Side-chain changes in a minibinder against an Acetobacteraceae zinc metalloprotease

The target was a zinc metalloprotease from Acetobacteraceae, possibly one domain of a larger protein. Its site combined an arginine-rich stretch of strands and loop near the N-terminus, a second basic loop, and several helices bearing aromatic and aliphatic side chains. All structures and binding outcomes here were computed, and none was measured.

Target sequence: MLLPPVLWRMSSRARRIILRLDLRRRAIVITLPAGATRQQGLRFLQSQSQWLAQAMADLPPPAVDQGQIWLEGQAIPILPTIILDGRTRLTDKGLHVGHPPEEHARHLLSFLKRRAESLFPPLFRQQSLRMEASPAKFSLRDVKSRWGSCTRQGRIMLSWRLIMAPPDIYTYVMVHELAHLRHFNHGPAFWALVDQYAPGGQPGRKKAEKWLSQNGAHLLAMI

Starting minibinder, 65 residues: MIEELVVPVPLGEDDDDEDELTARLEAALDELEREGYRPYLPVVRPGFGDRLFGYQTHLVRVERR

Predicted complex (target, then binder):
Amino acid sequence: MLLPPVLWRMSSRARRIILRLDLRRRAIVITLPAGATRQQGLRFLQSQSQWLAQAMADLPPPAVDQGQIWLEGQAIPILPTIILDGRTRLTDKGLHVGHPPEEHARHLLSFLKRRAESLFPPLFRQQSLRMEASPAKFSLRDVKSRWGSCTRQGRIMLSWRLIMAPPDIYTYVMVHELAHLRHFNHGPAFWALVDQYAPGGQPGRKKAEKWLSQNGAHLLAMI
Amino acid sequence: MIEELVVPVPLGEDDDDEDELTARLEAALDELEREGYRPYLPVVRPGFGDRLFGYQTHLVRVERR
Repeated sequence: MLLPPVLWRMSSRARRIILRLDLRRRAIVITLPAGATRQQGLRFLQSQSQWLAQAMADLPPPAVDQGQIWLEGQAIPILPTIILDGRTRLTDKGLHVGHPPEEHARHLLSFLKRRAESLFPPLFRQQSLRMEASPAKFSLRDVKSRWGSCTRQGRIMLSWRLIMAPPDIYTYVMVHELAHLRHFNHGPAFWALVDQYAPGGQPGRKKAEKWLSQNGAHLLAMI
Repeated sequence: MIEELVVPVPLGEDDDDEDELTARLEAALDELEREGYRPYLPVVRPGFGDRLFGYQTHLVRVERR
């Protein structure tokens, strides 16, 4: 079994050596407190063989190894590359990637990101109007720790990786973040508002939360 | 006995601030120690969580005192 890359961080805020699996980077991150050496970090990693085995098991294979991407909850096969035409496009039989195989990961990422940039802004505007919400800004980012956020200034962000999720799931995340414009915590009034607008109401929200819990690692690690 | 506990770590507005993430992890580990555990190692499990988007879920290996 090949080890994922190790990424090193030094932090004055750390008091102990911390091991973390970064799914988006597909890497082990070792955070060292001040005065600790990389050799000490490697010895700690080596002492954690059970953790390492579990971390490797938790790392979903990338899309290129699976031969497919997820798009709006559908598995889309990556077609054999016959023509190197420099295009990445969806066909009725699957995804054409007209680039050398060593470049596929980059072009799959670019394709999904462009798809989200085309699809999500008008859908977000539609949900904002439905909820009578006035967000200050909407943006798409690639963040590791959350699917969406809303600032006190009304700036809403979604992870573009949500384009891989079924429409009801990413619509729930939009509704969740828009509801923060009225309720800054996760109290009963917040959830009542979310459940009023989320696809499928409260049962739909529970389904979306379960789906994100079960599949979020794939969204971060596939591309 | 060694266990894995699910530990929510609150998030700030800057998701890419690794030093702030480290500080929040240390605070969560300190709380586990006050509860009588000996935490060894935080593990971040993406996509695992409850109904709140305002935290990052960690699996922490602990030893019960």

At the start, the binder's acidic first helix faced target Arg9, Arg13, Arg15 and Arg16, while its third strand lay by target Ile18 and Arg20. Each variant was made from, and compared with, the current lead, meaning the best design up to that point.

The first variant combined D30S and R61M. Binder Asp30 had formed salt bridges with target Arg15 and Arg16, while Arg61, on the binder's fourth strand, only grazed target Gln50 and Trp51. Computed binding held level, and the starting design stayed. The serine hydrogen-bonded to target Arg15 and the methionine had no lasting contact, suggesting that the charge at position 30 was dispensable.

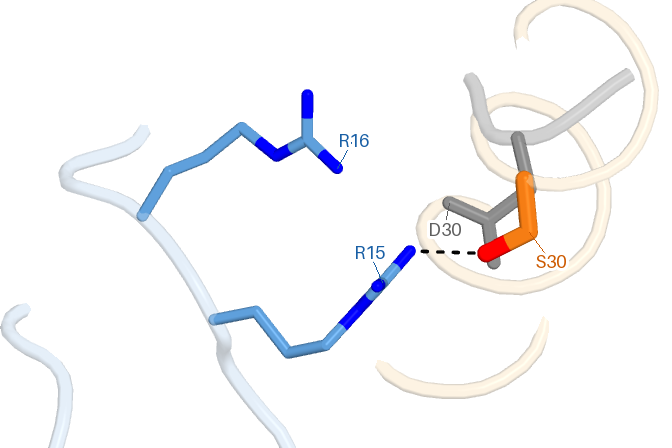
D30S beside target Arg15 and Arg16, with the old side chain gray, the new one orange and target residues blue. Here and below, any dashes link polar atoms that lie close in one sampled model; the text goes by what most predictions agree on, which may be fewer bonds.

L11R and D15Y changed the loop before the first helix. Both old residues had rested against target Arg146, the aspartate also forming a salt bridge. In silico this was a draw, and neither change was kept. The new arginine found no stable partner, while the tyrosine lay against target Ser145 and Arg146, perhaps offsetting the lost contacts.

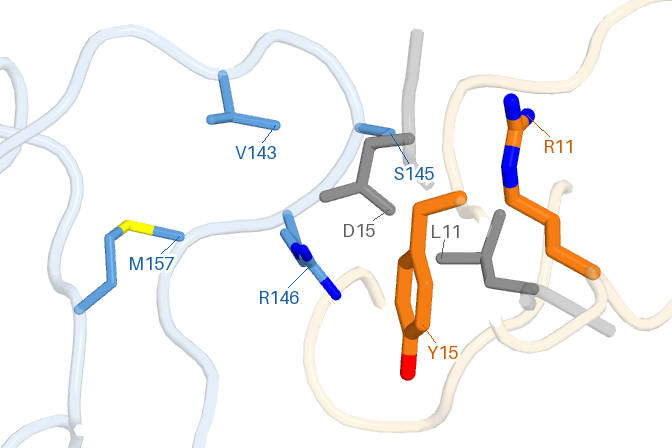
D15Y and L11R with target Val143, Ser145, Arg146 and Met157.

Next came E26W and R51I. Binder Glu26, in the first helix, had hydrogen-bonded to the backbone of target Arg15 and Arg16 and paired with the latter's charge. Binder Arg51, in the second helix, had no regular contact. Computed binding went down sharply, and no reliable bound arrangement emerged. Tryptophan cannot accept hydrogen bonds as a carboxylate does, a likely cause, though R51I may have contributed.

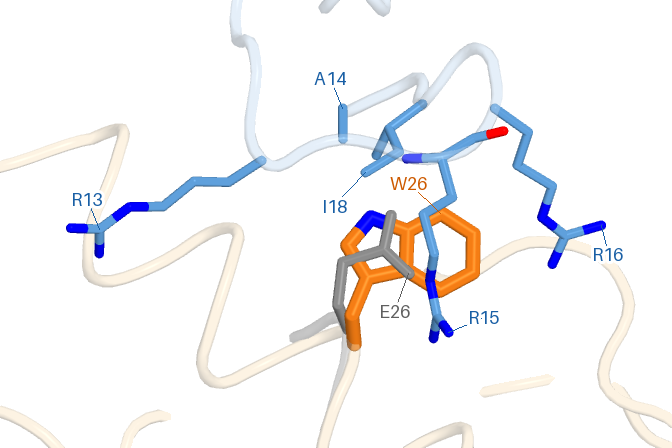
E26W with target Arg13, Ala14, Arg15, Arg16 and Ile18.

P39V, in the second strand, was paired with G47D, in the loop before the second helix. The proline had brushed target Arg16, and the glycine target Trp147. This variant outperformed the start in silico and became the current lead. The valine still only brushed target Arg16, the aspartate just reached target Ser213, and binder Leu41 traded target Leu19 for Gln48. These small shifts did not explain the gain.

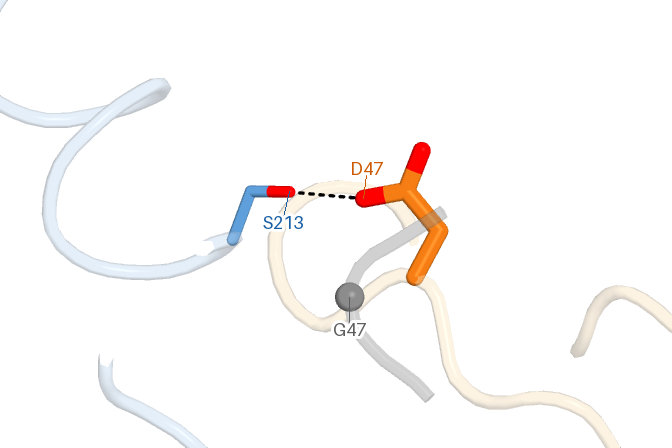
G47D near target Ser213, with the old binder laid onto the new pose.

Another variant carried E26K and P46S. Binder Glu26 had still held the target's Arg15 and Arg16 backbone, whereas binder Pro46, in a loop, had no persistent contact in this lead. The variant underperformed by a wide margin in silico and could not be placed with confidence. Putting a positive charge beside the target arginines probably replaced attraction with repulsion, although losing the proline could also have mattered.

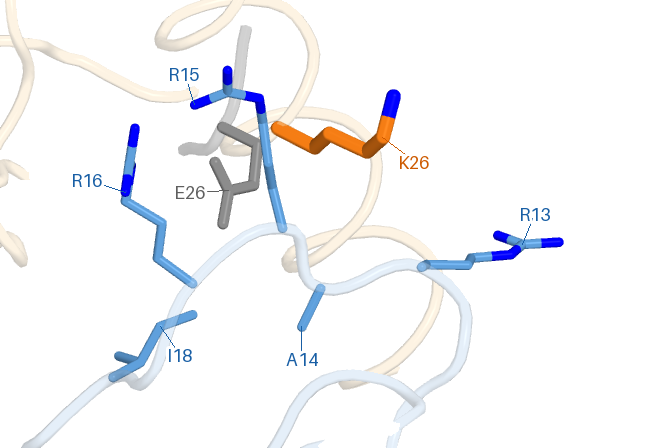
E26K with target Ala14, Arg15 and Arg16.

D16E and V44D followed. Binder Asp16, a loop residue, had touched target Val143 and hydrogen-bonded to Ser145, and Val44, in the binder's third strand, had leaned on target Arg20. Computed binding was essentially unchanged, so the lead stood. The glutamate kept target Val143 and bonded to the Lys144 backbone instead, apparently a fair exchange, while the new aspartate made no lasting contact.

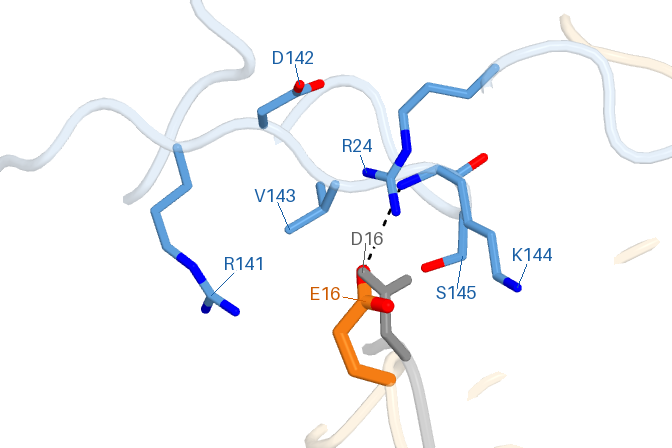
D16E with target Val143, Lys144 and Ser145.

E18F and L29R both fell in the first helix. Binder Glu18 had formed salt bridges with target Arg9, Arg20 and Lys144, and binder Leu29 had lain along target Arg16. Computed binding went down, with no trustworthy pose to inspect. Removing an acid and adding a base plausibly both worked against so positive a surface.

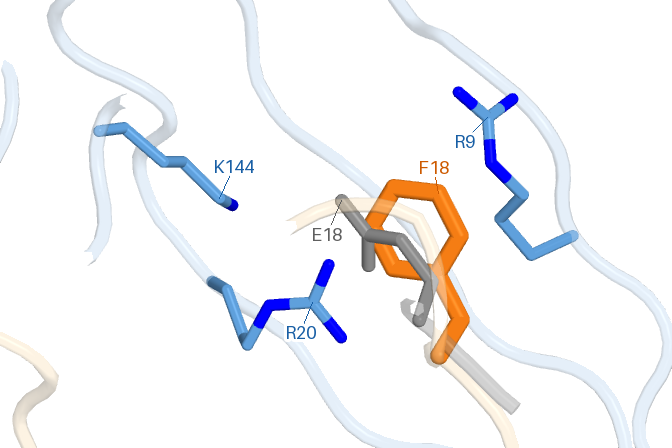
E18F among target Arg9, Arg20 and Lys144.

In the same helix, E20N was combined with E26W. Binder Glu20 had paired with target Arg13, and binder Glu26 with target Arg16 and the nearby backbone. The result was a steep fall in computed binding. Again no dependable pose appeared, and a second large loss with E26W pointed to that shared change, without isolating it.

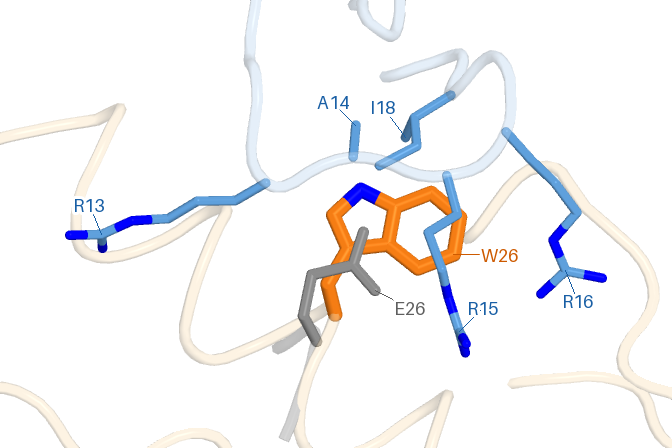
E26W beside target Arg13, Ala14, Arg15 and Arg16.

A23E and E26L replaced an alanine that had touched target Arg13, also in the first helix, and the same backbone-binding glutamate. The pair underperformed in silico. The leucine settled against target Arg13, Ala14 and Ile18, and the new glutamate hydrogen-bonded to target Ser11, which binder Asp19 released. Nonpolar packing seemed unable to replace the polar network at position 26.

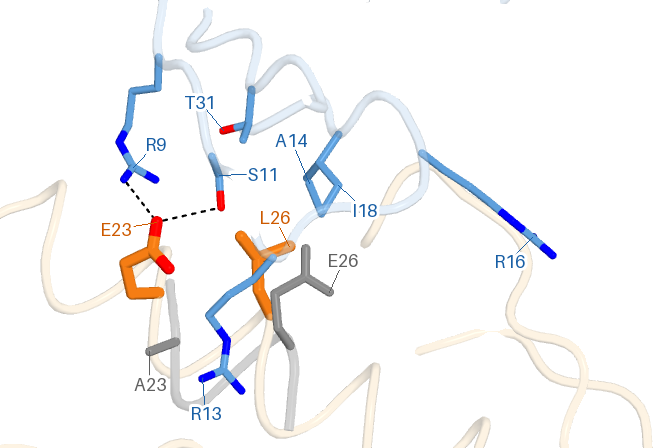
E26L and A23E with target Ser11, Arg13, Ala14, Arg16 and Ile18.

D15Y returned alongside D19F. In this lead, binder Asp15 had salt bridges to target Arg141 and Arg146, while Asp19, in the binder's first helix, paired with target Arg9 and hydrogen-bonded to Ser11. Computed binding dropped. The tyrosine reached target Ser149 and Met157, and the phenylalanine merely rested on target Ser11 and Arg13. Binder Glu18 and Thr22 also lost hydrogen bonds to target Arg9. Since D15Y had been tolerated in another pairing, D19F was the likelier cause.

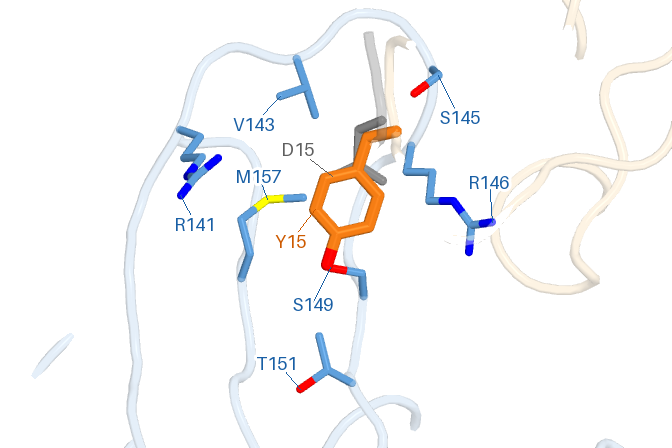
D15Y with target Arg141, Arg146, Ser149 and Met157.

E18W and V43I altered the glutamate held among target Arg9, Arg20 and Lys144, and a third-strand valine that had touched target Leu19 and Trp51. In silico, the variant underperformed the current lead. The tryptophan lay against the same basic residues without salt bridges, and the isoleucine kept only target Trp51. Together with E18F, this suggested that position 18 needed charge more than bulk.

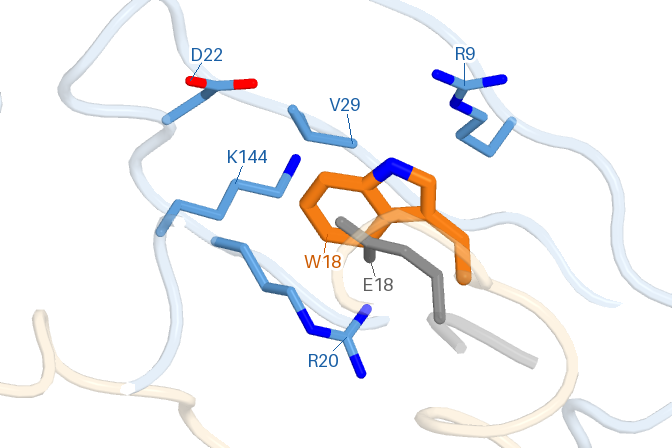
E18W with target Arg9, Arg20, Val29 and Lys144.

L29Q and E33K changed two first-helix neighbors of target Arg16, which the leucine had packed against and the glutamate had salt-bridged. Computed binding went down. The glutamine made only glancing contacts, and the lysine put its positive charge close to that arginine. Lost packing and repulsion could each have contributed.

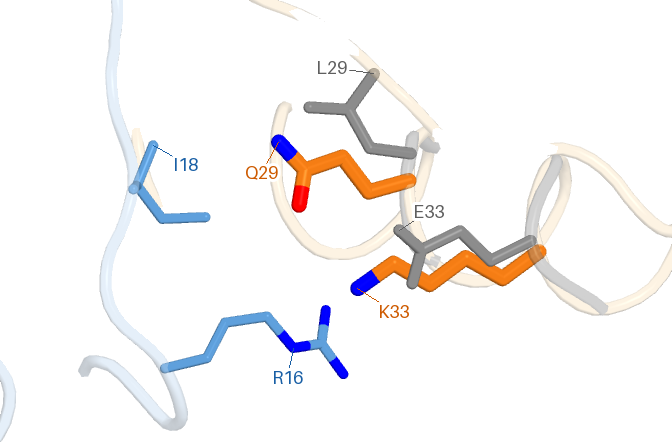
E33K and L29Q near target Arg16 and Ile18, with the old binder laid onto the new pose.

Then came D15V and R51Q. Binder Asp15 had paired with target Arg141 and Arg146, and in this lead binder Arg51 had bonded to the target's Lys144 backbone while lying along Ser145, Arg146 and Trp147. Computed binding stayed about where it was, and the lead was retained. The valine touched target Val143 and Arg146, and the glutamine kept the backbone bond. Neither original charge appeared essential.

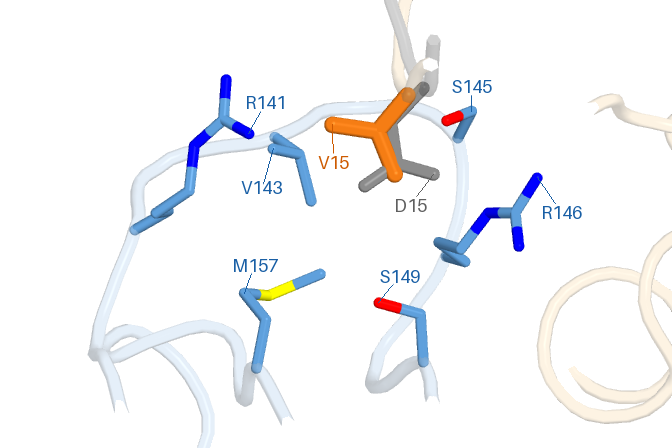
D15V with target Arg141, Val143, Ser145 and Arg146.

L41D and V44R replaced a loop leucine that had sat against target Phe44, Gln48 and Trp51, and the strand valine beside target Arg20. Computed binding went up greatly, and this became the current lead. The aspartate hydrogen-bonded to the backbone of target Ile17 while still touching target Phe44. The arginine made a backbone-to-backbone bond with target Leu19, despite the like charge of target Arg20 nearby, and binder Pro42 gained contact with target Ile18. Closer pairing with the target's strand may explain the gain, but neither change was tested alone.

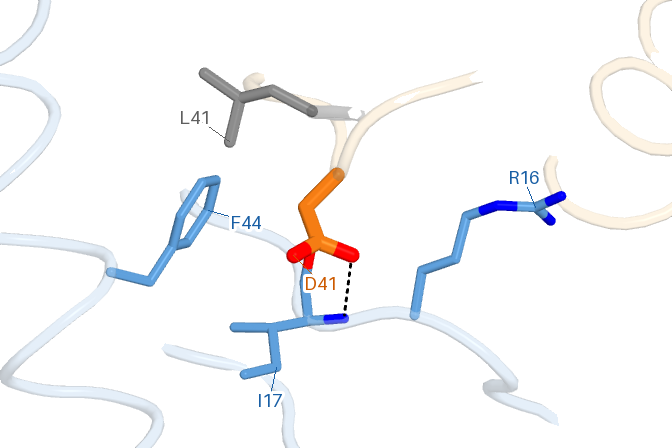
L41D with target Arg16, Ile17 and Phe44, with the old binder laid onto the new pose.

T22W was tried with V39E. Binder Thr22, in the first helix, had hydrogen-bonded to target Arg9 and nestled against Arg13 and Ala14, while binder Val39 skimmed target Arg16. The variant heavily underperformed in silico, leaving no credible pose. Tryptophan was possibly too large for the threonine's space, though the glutamate's part remained unknown.

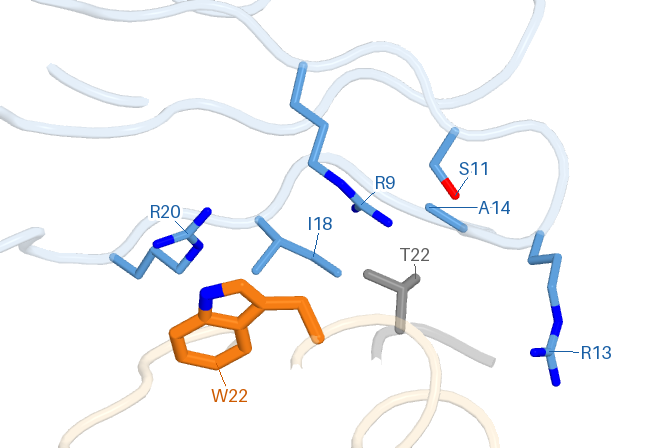
T22W with target Arg9, Ser11, Arg13 and Ala14.

R51Y and H58Y changed the arginine that had lain along target Ser145, Arg146, Trp147 and Leu220, and a fourth-strand histidine without a regular partner. Computed binding went up, and both changes entered the current lead. Binder Tyr51 kept those contacts and the bond to the target's Lys144 backbone, and added packing against that lysine. Binder Tyr58 just reached target Ile18, and binder Asp15 regained its bonds to target Ser145 and Arg146. A neutral ring may have suited this basic loop better than arginine, although the credit could not be divided.

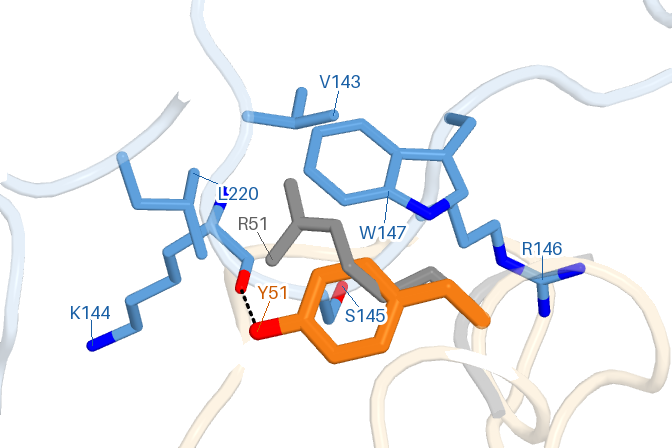
R51Y with target Lys144, Ser145, Arg146, Trp147 and Leu220.

T22Q and E33D altered the threonine bonded to target Arg9 and the glutamate that by then bridged target Arg15 and Arg16. This pair underperformed in silico. The glutamine bonded to target Arg9 and Ser11 but left Arg13, and the aspartate held no stable contact. The shorter acid probably could not reach the arginines, and the larger residue at position 22 may have added to the cost.

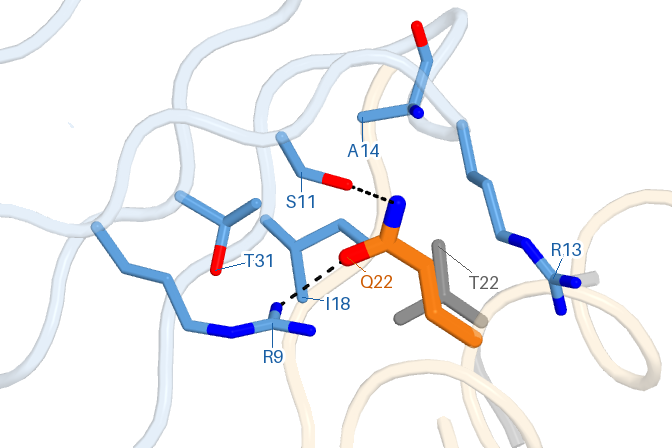
T22Q with target Arg9, Ser11, Arg13, Ala14 and Ile18.

L25A and D41E changed a first-helix leucine that had touched target Ile18, and the aspartate bonded to the target's Ile17 backbone. Computed binding fell. The alanine lost contact, and the glutamate stayed against target Ile17 and Phe44 without the hydrogen bond. One side chain was plausibly too short and the other too long.

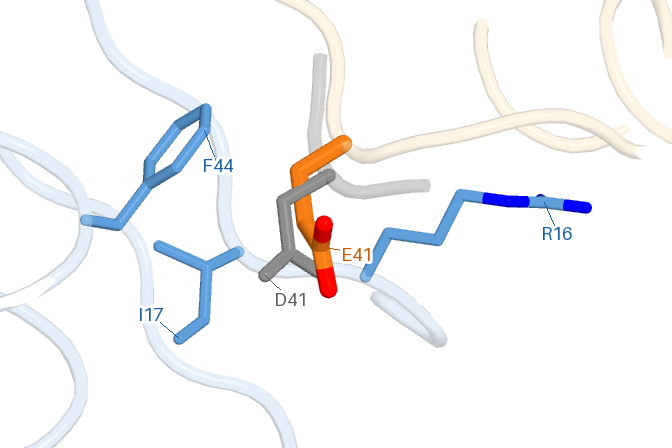
D41E with target Arg16, Ile17 and Phe44.

The best design overall carried P39V, L41D, V44R, G47D, R51Y and H58Y, and it far outperformed the start in silico, with a confidently predicted interface.

Final sequence: MIEELVVPVPLGEDDDDEDELTARLEAALDELEREGYRVYDPVRRPDFGDYLFGYQTYLVRVERR

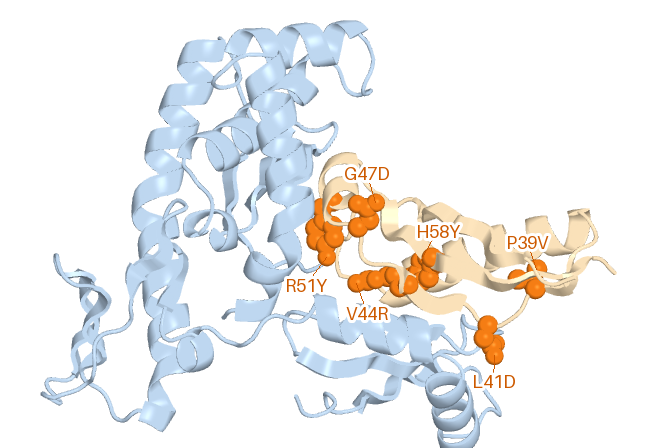
The whole final complex, with the target pale blue, the binder pale orange and side chains that differ from the start as orange spheres.

Overall, the predictions favored an acidic first helix facing the target's arginines. Binder Glu26 had the strongest support, followed by Glu18, Glu33 and Asp19, with a compact Thr22 and leucines at 25 and 29 supplying packing. Along the target's strand they favored binder Asp41 together with Arg44, both bonded to target backbone. At the second basic loop they favored binder Tyr51, which arrived with Tyr58. Binder Phe48, Leu52 and Phe53 covered hydrophobic target residues including Trp147, Trp191 and Leu220, but were never varied, while positions 15, 16 and 30 tolerated the replacements tried. Because changes came in pairs, these assignments remained inferences. The predictions disfavored aromatics at binder positions 18, 19, 22 and 26, positive charge at 26, 29 and 33, and altering the length of the acids at 33 and 41.